Target: the SlyB protein from Flavobacteriales.

Target sequence: MIKNLLTSSALVLSFTLISFNAKAQENDISVMKQQSEVLKLNADLMDKKIDWEKEKQNNTKIQASVASLNKKSDNETDDYHPSKDPKDTAKDAKNAAKILKLTESANKDLERSNNKMIDIEGDIRKLEKKLEKLKYTVELKEK

Starting binder sequence: MEEEFFSEAARALTSEELREAKSMLLGMIRYLSRENENEDEEEEFSENEYYFMPPDSPDDGSYIAFVDEKGEVLLRLRRKQ

Backbone model:
């Protein structure tokens, strides 16, 4: 009996909905709407936190690139030698210009990443404020 | 004084934990939306079962909980005080 089903990580929890026949609470429409809204806003909040984590990883990668390029730029400055052959001087200048262009691009990428994270954080705060006004909350079990 | 549960906003969760919580939330939304049918659902996915439990007692304020196969509550929808 080998039901090797979908071991992919995209597979998630398989679960059975349990229908209960108890005298289910006769919820008024307003209560049901608020319960559904709390669940939806929390799902949106999870999405935004996931987005923030993804961008944080990207931001860290860009910061490392900027740091590496700054070190290369410093090394180019320290290599100046006034008695060099003119061909070597021109080659050094081209290399320095290339590194500066890459550094400018990386800093621009960093600024875009920083701004994106700020926007996501703002979206998170807006969702949290909406949740504060509602009468239901979602709680996670403490590990 | 009950300190077993925390609002999700109070903790830093990993991306995997966030995806799992979202999956549970979507399941709760589907459960609440099933008012069209009270079906006997004999599901074919029985190996790792998680399910929703109605509240046992109104005094804790819980409306619905997502539980694991051992009956541990992983996530709950609760009325605020």
């Amino acid at each position: 009996m080998i039901k090797n089903l979908l071991t992919s990580s995209a597979l998630v929890l398989s679960f059975t909905l349990i229908s209960f026949n108890a005298k289910a609470q006769e919820n008024d429409i307003s209560v049901m709407k608020q319960q559904s809204e709390v669940l939806k806003l929390n799902a949106d909040l999870m999405d935004k936190k996931i987005d923030w984590e993804k961008e944080k990883q990207n931001n860290t990668k860009i910061q490392a690139s900027v740091a590496s390029l700054n070190k290369k730029s410093d090394n180019e400055t320290d290599d100046y030698h006034p008695s060099k052959d003119p061909k070597d001087t021109a080659k050094d200048a081209k290399n320095a210009a290339k590194i500066l262009k890459l550094t400018e691009s990386a800093n621009k990428d960093l600024e875009r990443s920083n701004n994106k994270m700020i926007d996501i954080e703002g979206d998170i705060r807006k969702l949290e404020k909406k949740l504060e006004k509602l009468k239901y909350t979602v709680e996670l079990k403490e590990k | 004084m009950e300190e077993e549960f925390f609002s999700e906003a109070a903790r830093a969760l990993t991306s995997e934990e966030l995806r799992e919580a979202k999956s549970m939330l979507l399941g709760m939304i589907r459960y609440l939306s099933r008012e069209n049918e009270n079906e006997d659902e004999e599901e074919e996915f029985s190996e790792n079962e998680y399910y929703f439990m109605p509240p046992d007692s109104p005094d804790d304020g819980s409306y619905i909980a997502f539980v694991d196969e051992k009956g541990e509550v992983l996530l709950r929808l609760r009325r605020k005080q």

All structures and outcomes here are computed predictions, not laboratory measurements.

## Trial 1

Problem: The binder's Lys80 hydrogen-bonds to the backbone of target Leu131, Glu132 and Leu134, while its Glu39 and Glu47 make no lasting contact. What do E39D, E47L and K80E do?

Solution: Predicted affinity falls sharply, and the edits are dropped. Glu80 still pairs with target Lys135 through its backbone but loses those three bonds. Lysine's positive tip probably caps the end of the target helix, which glutamate cannot do.

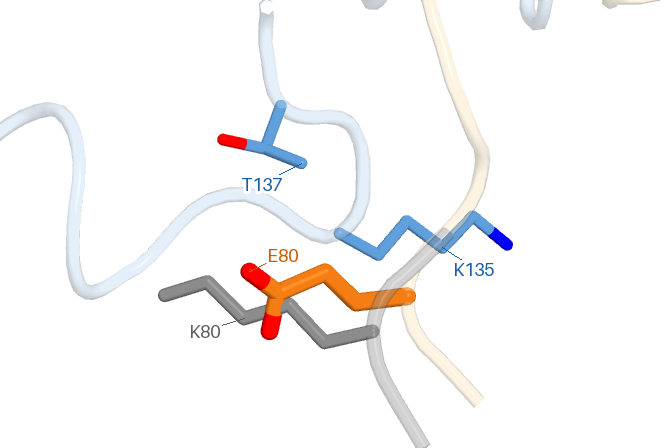
K80E beside target Lys135 and Thr137, with the old side chain gray, the new one orange and target residues blue. The close-ups each come from a single predicted structure, whose polar contacts are dashed; the text counts only contacts that most of the models share.

## Trial 2

Problem: Binder Leu75 rests against target Val138 and Leu140; binder Glu41 and Pro55 have no steady partner. How do E41Y, P55A and L75E fare?

Solution: The variant ranks far worse and is discarded. No reliable binding pose emerges, plausibly because Glu75 brings a charge to a nonpolar patch.

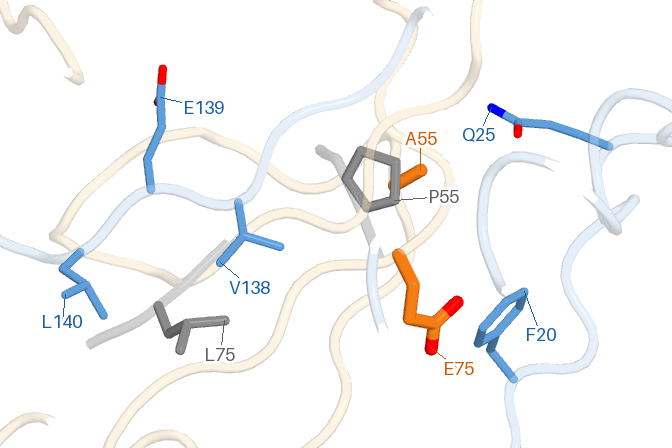
L75E and P55A overlaid on the earlier pose, with target Phe20, Val138 and Leu140.

## Trial 3

Problem: Binder Glu8 touches target Leu45, Met46 and Lys49, and binder Arg76 forms a salt bridge with target Glu139. What follows from E8S and R76A, plus E41R away from the interface?

Solution: This is a poorer predicted binder, so it is set aside. Ser8 loses its contacts, and Ala76 keeps only a backbone bond to Glu139. Either loss could matter.

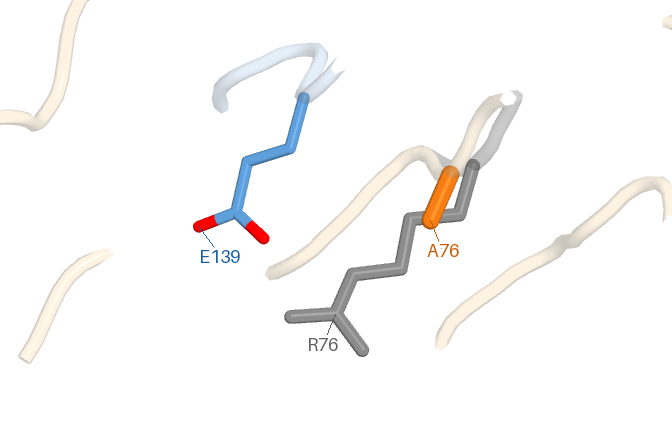
R76A next to target Glu139.

## Trial 4

Problem: Binder Phe5 lies across target Glu139, Leu140 and Lys141, binder Pro54 meets target Phe20, and binder Glu43 is free. Do F5I, E43K and P54H change the ranking?

Solution: It barely moves, and the starting design stays. His54 makes no lasting contact, while Ile5 bonds to target Glu142 and binder Ser7 to target Leu140, both backbone to backbone. The strand seems to compensate by sliding.

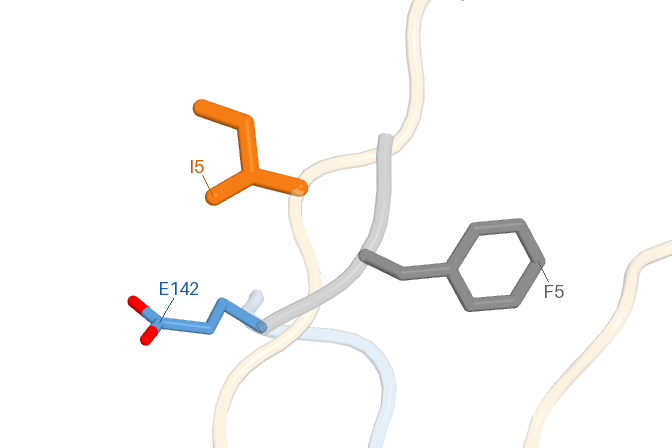
F5I near target Glu142, with the old binder overlaid on the new pose.

## Trial 5

Problem: Binder Arg34 grazes target Ser19, Leu74 pairs with target Lys141 through its backbone, and Arg79 hydrogen-bonds to target Tyr136. What comes of R34K, L74A and R79W?

Solution: Predicted affinity falls, and none is kept. Ala74 retains its backbone bond. Trp79 lies against target Lys135 and Tyr136 without the hydrogen bond, one possible cost.

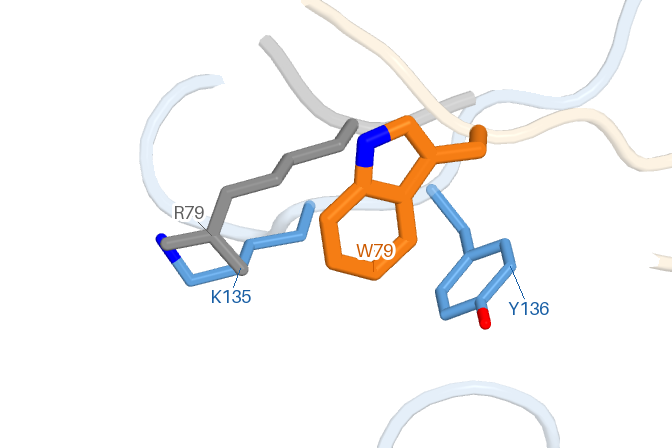
R79W with target Lys135 and Tyr136.

## Trial 6

Problem: Binder Lys22 forms a salt bridge with target Asp47, Leu77 nestles against target Gln35, Val38 and Tyr136, and Tyr51 has no partner. How do K22Y, Y51F and L77W rank?

Solution: They rank far worse and are dropped, with no dependable pose. Tyr22 cannot form the salt bridge and tryptophan may crowd position 77, though neither effect is isolated.

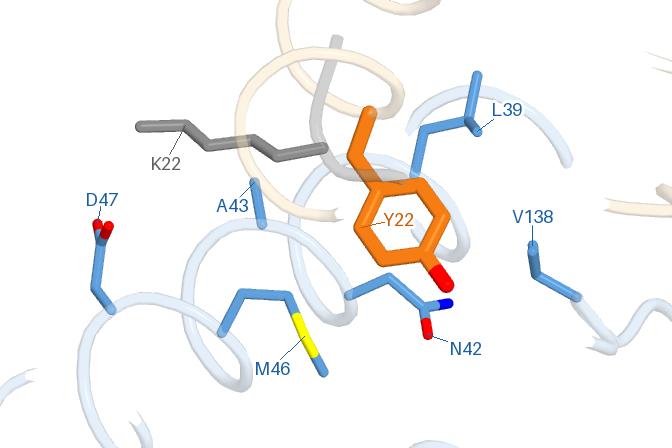
K22Y with target residues including Met46 and Asp47.

## Trial 7

Problem: Binder Leu75, Arg76 and Lys80 respectively supply packing on target Val138 and Leu140, the bridge to target Glu139, and the helix cap. What happens with L75K, R76L and K80E?

Solution: The result is a much poorer predicted binder, also discarded. Its placement is uncertain, perhaps because all three side chains lose the chemistry that matches their partners.

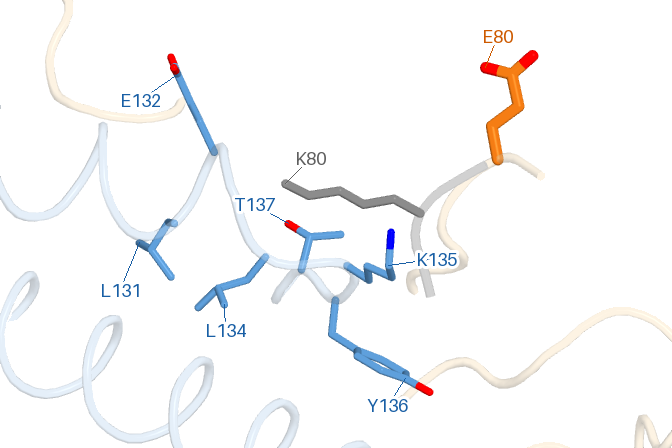
K80E overlaid on the earlier pose, with target Leu131, Glu132 and Leu134.

## Trial 8

Problem: Binder Leu77 and Arg79 both touch target Tyr136, and binder Arg34 brushes target Ser19. What is the effect of R34H, L77R and R79K?

Solution: Predicted affinity drops steeply, so the starting design remains. No pose is trustworthy. A likely difficulty is fitting charged Arg77 against target Val38 and Tyr136.

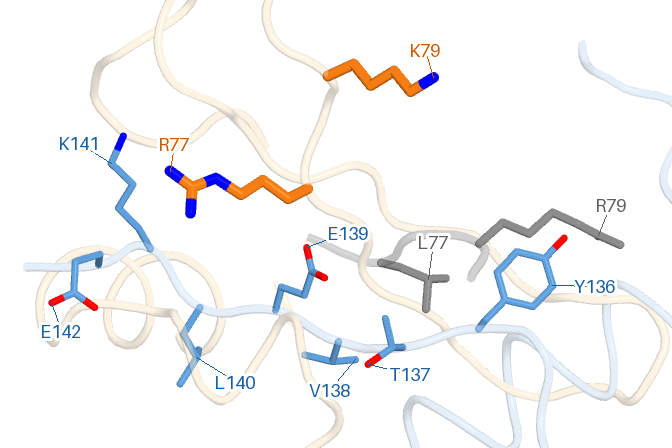
L77R and R79K overlaid on the earlier pose, beside target Tyr136 through Glu142.

## Trial 9

Problem: Binder Leu25 sits against target Asn42, Ala43 and Val138, Phe5 covers the target strand, and Lys80 caps the target helix. How do F5V, L25E and K80R fare?

Solution: The trio ranks far worse and is rejected, yielding no credible pose. Burying Glu25 is probably costly, so this says little about arginine as a cap.

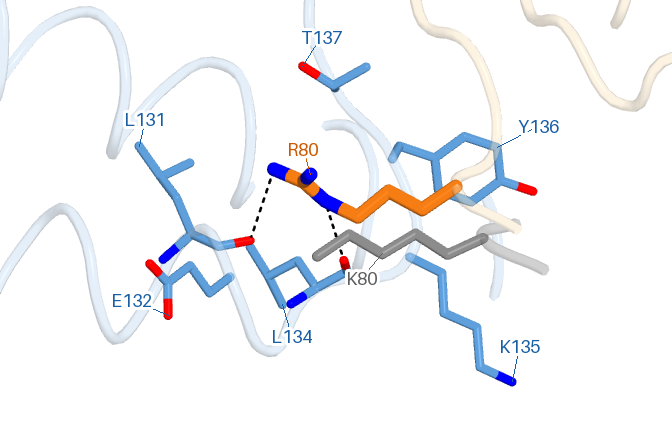
K80R with target Leu131, Glu132 and Leu134.

## Trial 10

Problem: Binder Glu17 skims target Lys143, Tyr31 touches target Leu17, and Leu74 bonds to the backbone of target Lys141. What do E17S, Y31M and L74F bring?

Solution: They give a far poorer predicted binder with no settled pose, and are dropped. The earlier contacts do not explain so large a loss.

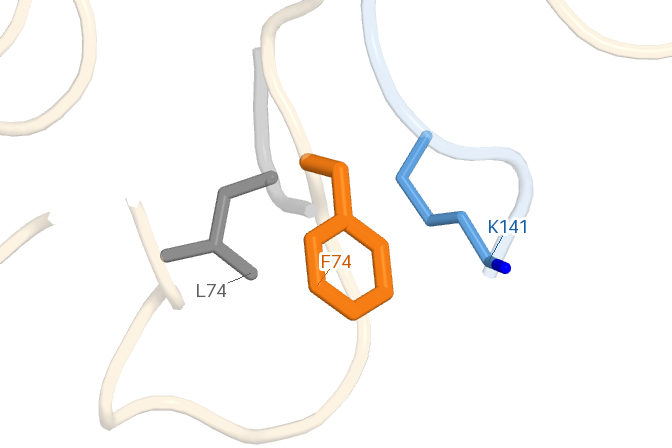
L74F overlaid on the earlier pose, near target Lys141.

## Trial 11

Problem: Binder Glu4 bonds to the backbone of target Glu142, Glu8 touches target Leu45, Met46 and Lys49, and Asn38 is free. What follows from E4K, E8V and N38G?

Solution: Predicted affinity rises, and this becomes the best design so far. Lys4 keeps its bond. Val8 packs against target Met46 and Val138 and pairs with the Val138 backbone, while binder Ala9 bonds to target Lys49. Valine plausibly suits this greasy spot and extends the strand pairing, though all three edits share the credit.

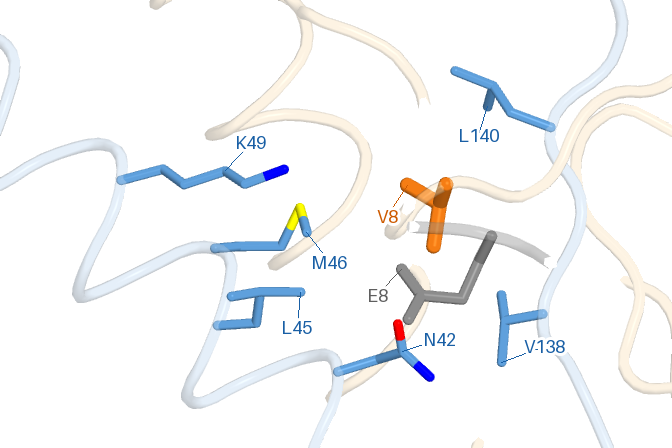
E8V among target Met46, Lys49, Val138 and Leu140.

## Trial 12

Problem: Binder Leu77 now contacts target Gln35, Val38, Leu39 and Tyr136, Asn36 grazes target Met32 and Ser36, and Val67 has no partner. Do N36D, V67I and L77Y beat the best design so far?

Solution: They rank about level and are not adopted. Asp36 makes no lasting contact, and Tyr77 keeps all of leucine's partners except Leu39, suggesting room for a single ring.

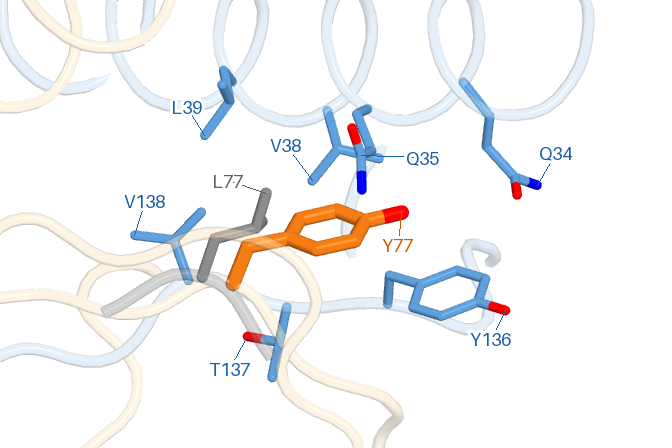
L77Y with target Gln35, Val38, Leu39 and Tyr136.

## Trial 13

Problem: Binder Glu3 and Lys22 form salt bridges with target Lys141 and Asp47 respectively, and binder Met28 touches target Leu39. What do E3W, K22A and M28Y do?

Solution: Predicted affinity falls a long way, and the edits are discarded. Both bridges vanish. Ala22 moves to target Ser36 and Leu39, and Tyr28 to target Leu17, Gln25 and Met32. The binder helix appears to slip, perhaps for want of its charged anchor.

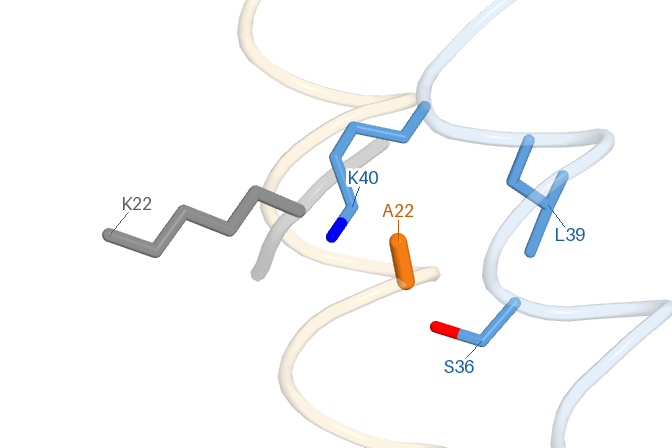
K22A near target Ser36, Leu39 and Lys40, with the old binder overlaid on the new pose.

## Trial 14

Problem: Binder Leu32 leans on target Leu39, Arg19 brushes target Ile50, and Glu49 is free. How do R19K, L32S and E49A rank?

Solution: The ranking is essentially unchanged, and they are not kept. Lys19 still brushes Ile50, and Ser32 only skims Leu39, so leucine's packing seems dispensable here.

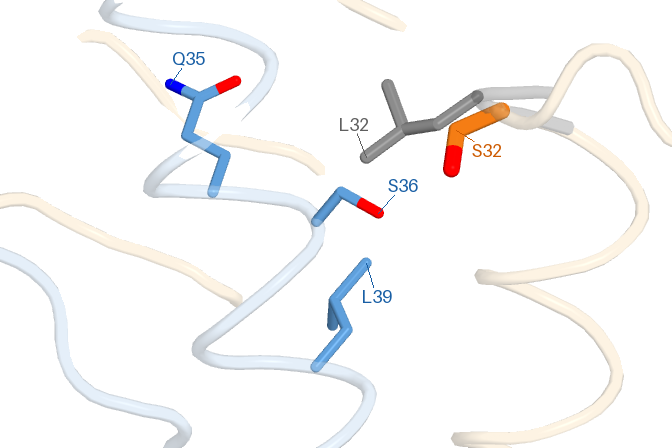
L32S with target Gln35, Ser36 and Leu39.

## Trial 15

Problem: Binder Leu18 packs against target Met46, Lys49 and Ile50, Ile29 meets target Leu39, and Phe45 grazes target Asn4. What comes of L18G, I29V and F45V?

Solution: The variant ranks worse and is dropped. Val29 touches target Leu39 and Lys40, Val45 touches nothing steadily, and Gly18 hardly reaches Met46 and Ile50. Glycine probably costs both packing and helix stability.

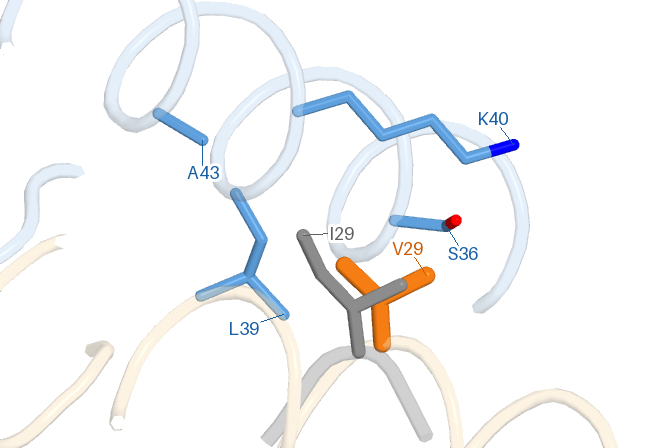
I29V beside target Leu39, Lys40 and Ala43.

## Trial 16

Problem: Binder Lys4 pairs with the backbone of target Glu142, Lys22 bridges to target Asp47, and Met28 touches target Leu39. What is the effect of K4Y, K22R and M28V?

Solution: Predicted affinity holds steady, and the best design so far stays. All three interactions survive, and Arg22 also reaches target Ile50. Either positive side chain apparently serves Asp47.

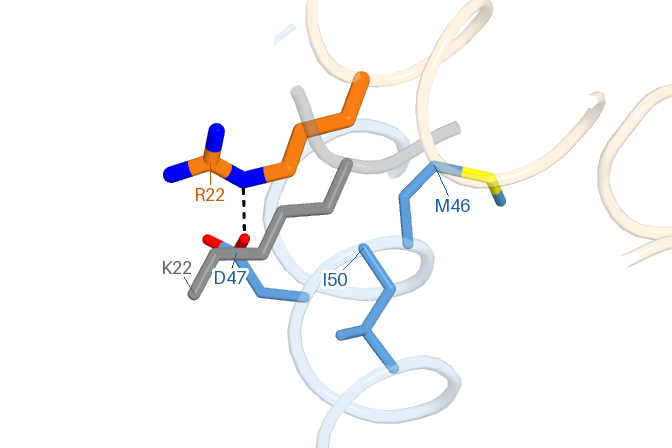
K22R with target Met46, Asp47 and Ile50.

## Trial 17

Problem: Binder Leu18 covers target Met46, Lys49 and Ile50, Arg78 pairs with the backbone of target Thr137, and Glu42 is free. How do L18A, E42Q and R78L fare?

Solution: They make a comparable predicted binder and are not carried forward. Leu78 keeps the backbone bond, and Ala18 still packs against Met46 and Ile50. Unlike glycine, alanine favors helices and offers a methyl group, which may be enough.

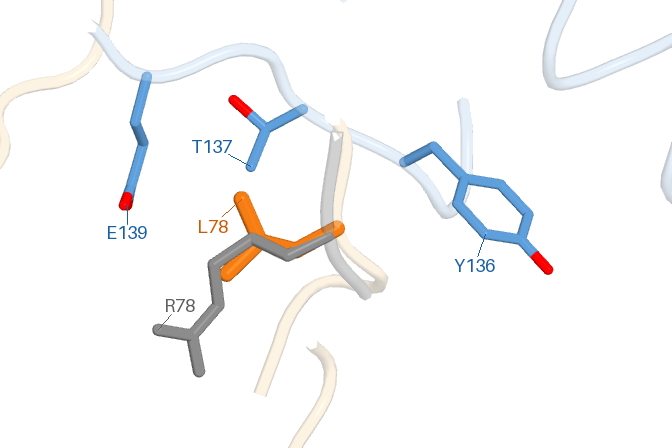
R78L beside target Tyr136, Thr137 and Glu139, with the old binder overlaid on the new pose.

## Trial 18

Problem: Binder Leu25 fits among target Leu39, Asn42, Ala43 and Val138, Lys80 caps the target helix, and Asp68 has no partner. What happens with L25W, D68P and K80E?

Solution: This set ranks far worse and is discarded, with no reliable pose. Trp25 may be too bulky and Glu80 presumably loses the cap, while Pro68 could strain the binder's fold.

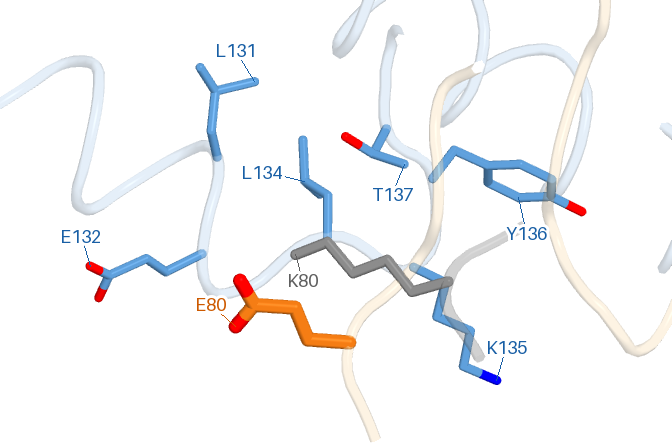
K80E overlaid on the earlier pose, near target Leu131, Glu132 and Leu134.

## Trial 19

Problem: Binder Asn36 grazes target Met32 and Ser36, Leu75 rests on target Val138 and Leu140, and Ser46 is free. What do N36I, S46E and L75M do?

Solution: The variant is a better predicted binder, and the edits are kept. Met75 retains leucine's partners, Ile36 packs against target Met32 and Lys33, and binder Leu32 gains target Met32 and Ser36. Longer nonpolar contact between the helices is a plausible reason, though no edit is tested alone.

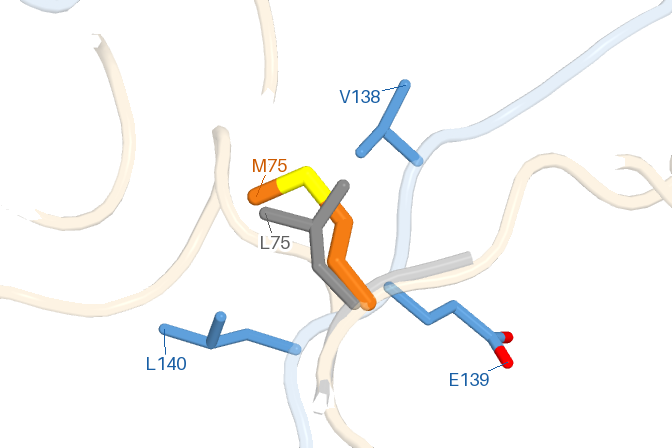
L75M with target Val138, Glu139 and Leu140.

## What this target wants

The best design overall comes from trial 19. It carries E4K, E8V, N36I, N38G, S46E and L75M, and ranks far better than the start.

Final sequence: MEEKFFSVAARALTSEELREAKSMLLGMIRYLSREIEGEDEEEEFEENEYYFMPPDSPDDGSYIAFVDEKGEVLMRLRRKQ

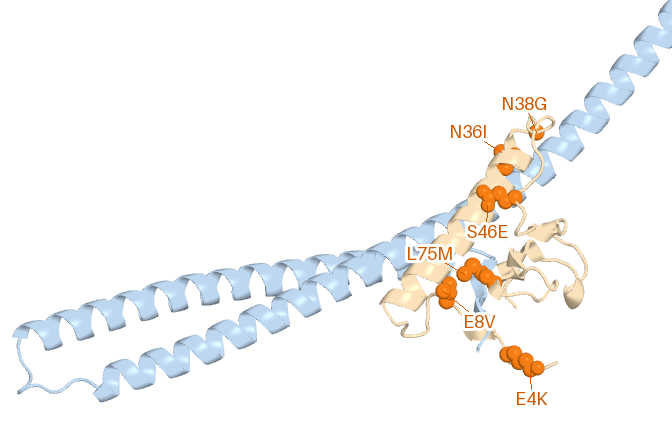
The final complex, with the target pale blue, the binder pale orange and the changed side chains as orange spheres.

The predictions favor a binder that pairs with both edges of the target strand around Thr137 to Glu142, using binder positions 4 to 8 and 74 to 80, and lays a helix along the target's Met32 to Ile50.

On the binder, they favor nonpolar side chains at the interface: valine at 8, leucine at 25, isoleucine at 36, leucine or methionine at 75, and leucine or tyrosine at 77. Positive side chains suit position 22 opposite target Asp47, position 76 opposite target Glu139, and position 80, where lysine caps the target helix. Positions 4, 32 and 78 appear more forgiving.

The predictions argue against charges at binder positions 25, 75 and 77, tryptophan at 25 or 77, glycine at 18, neutral residues at 22 and glutamate at 80. Because every trial combines edits, each single-position preference remains an inference.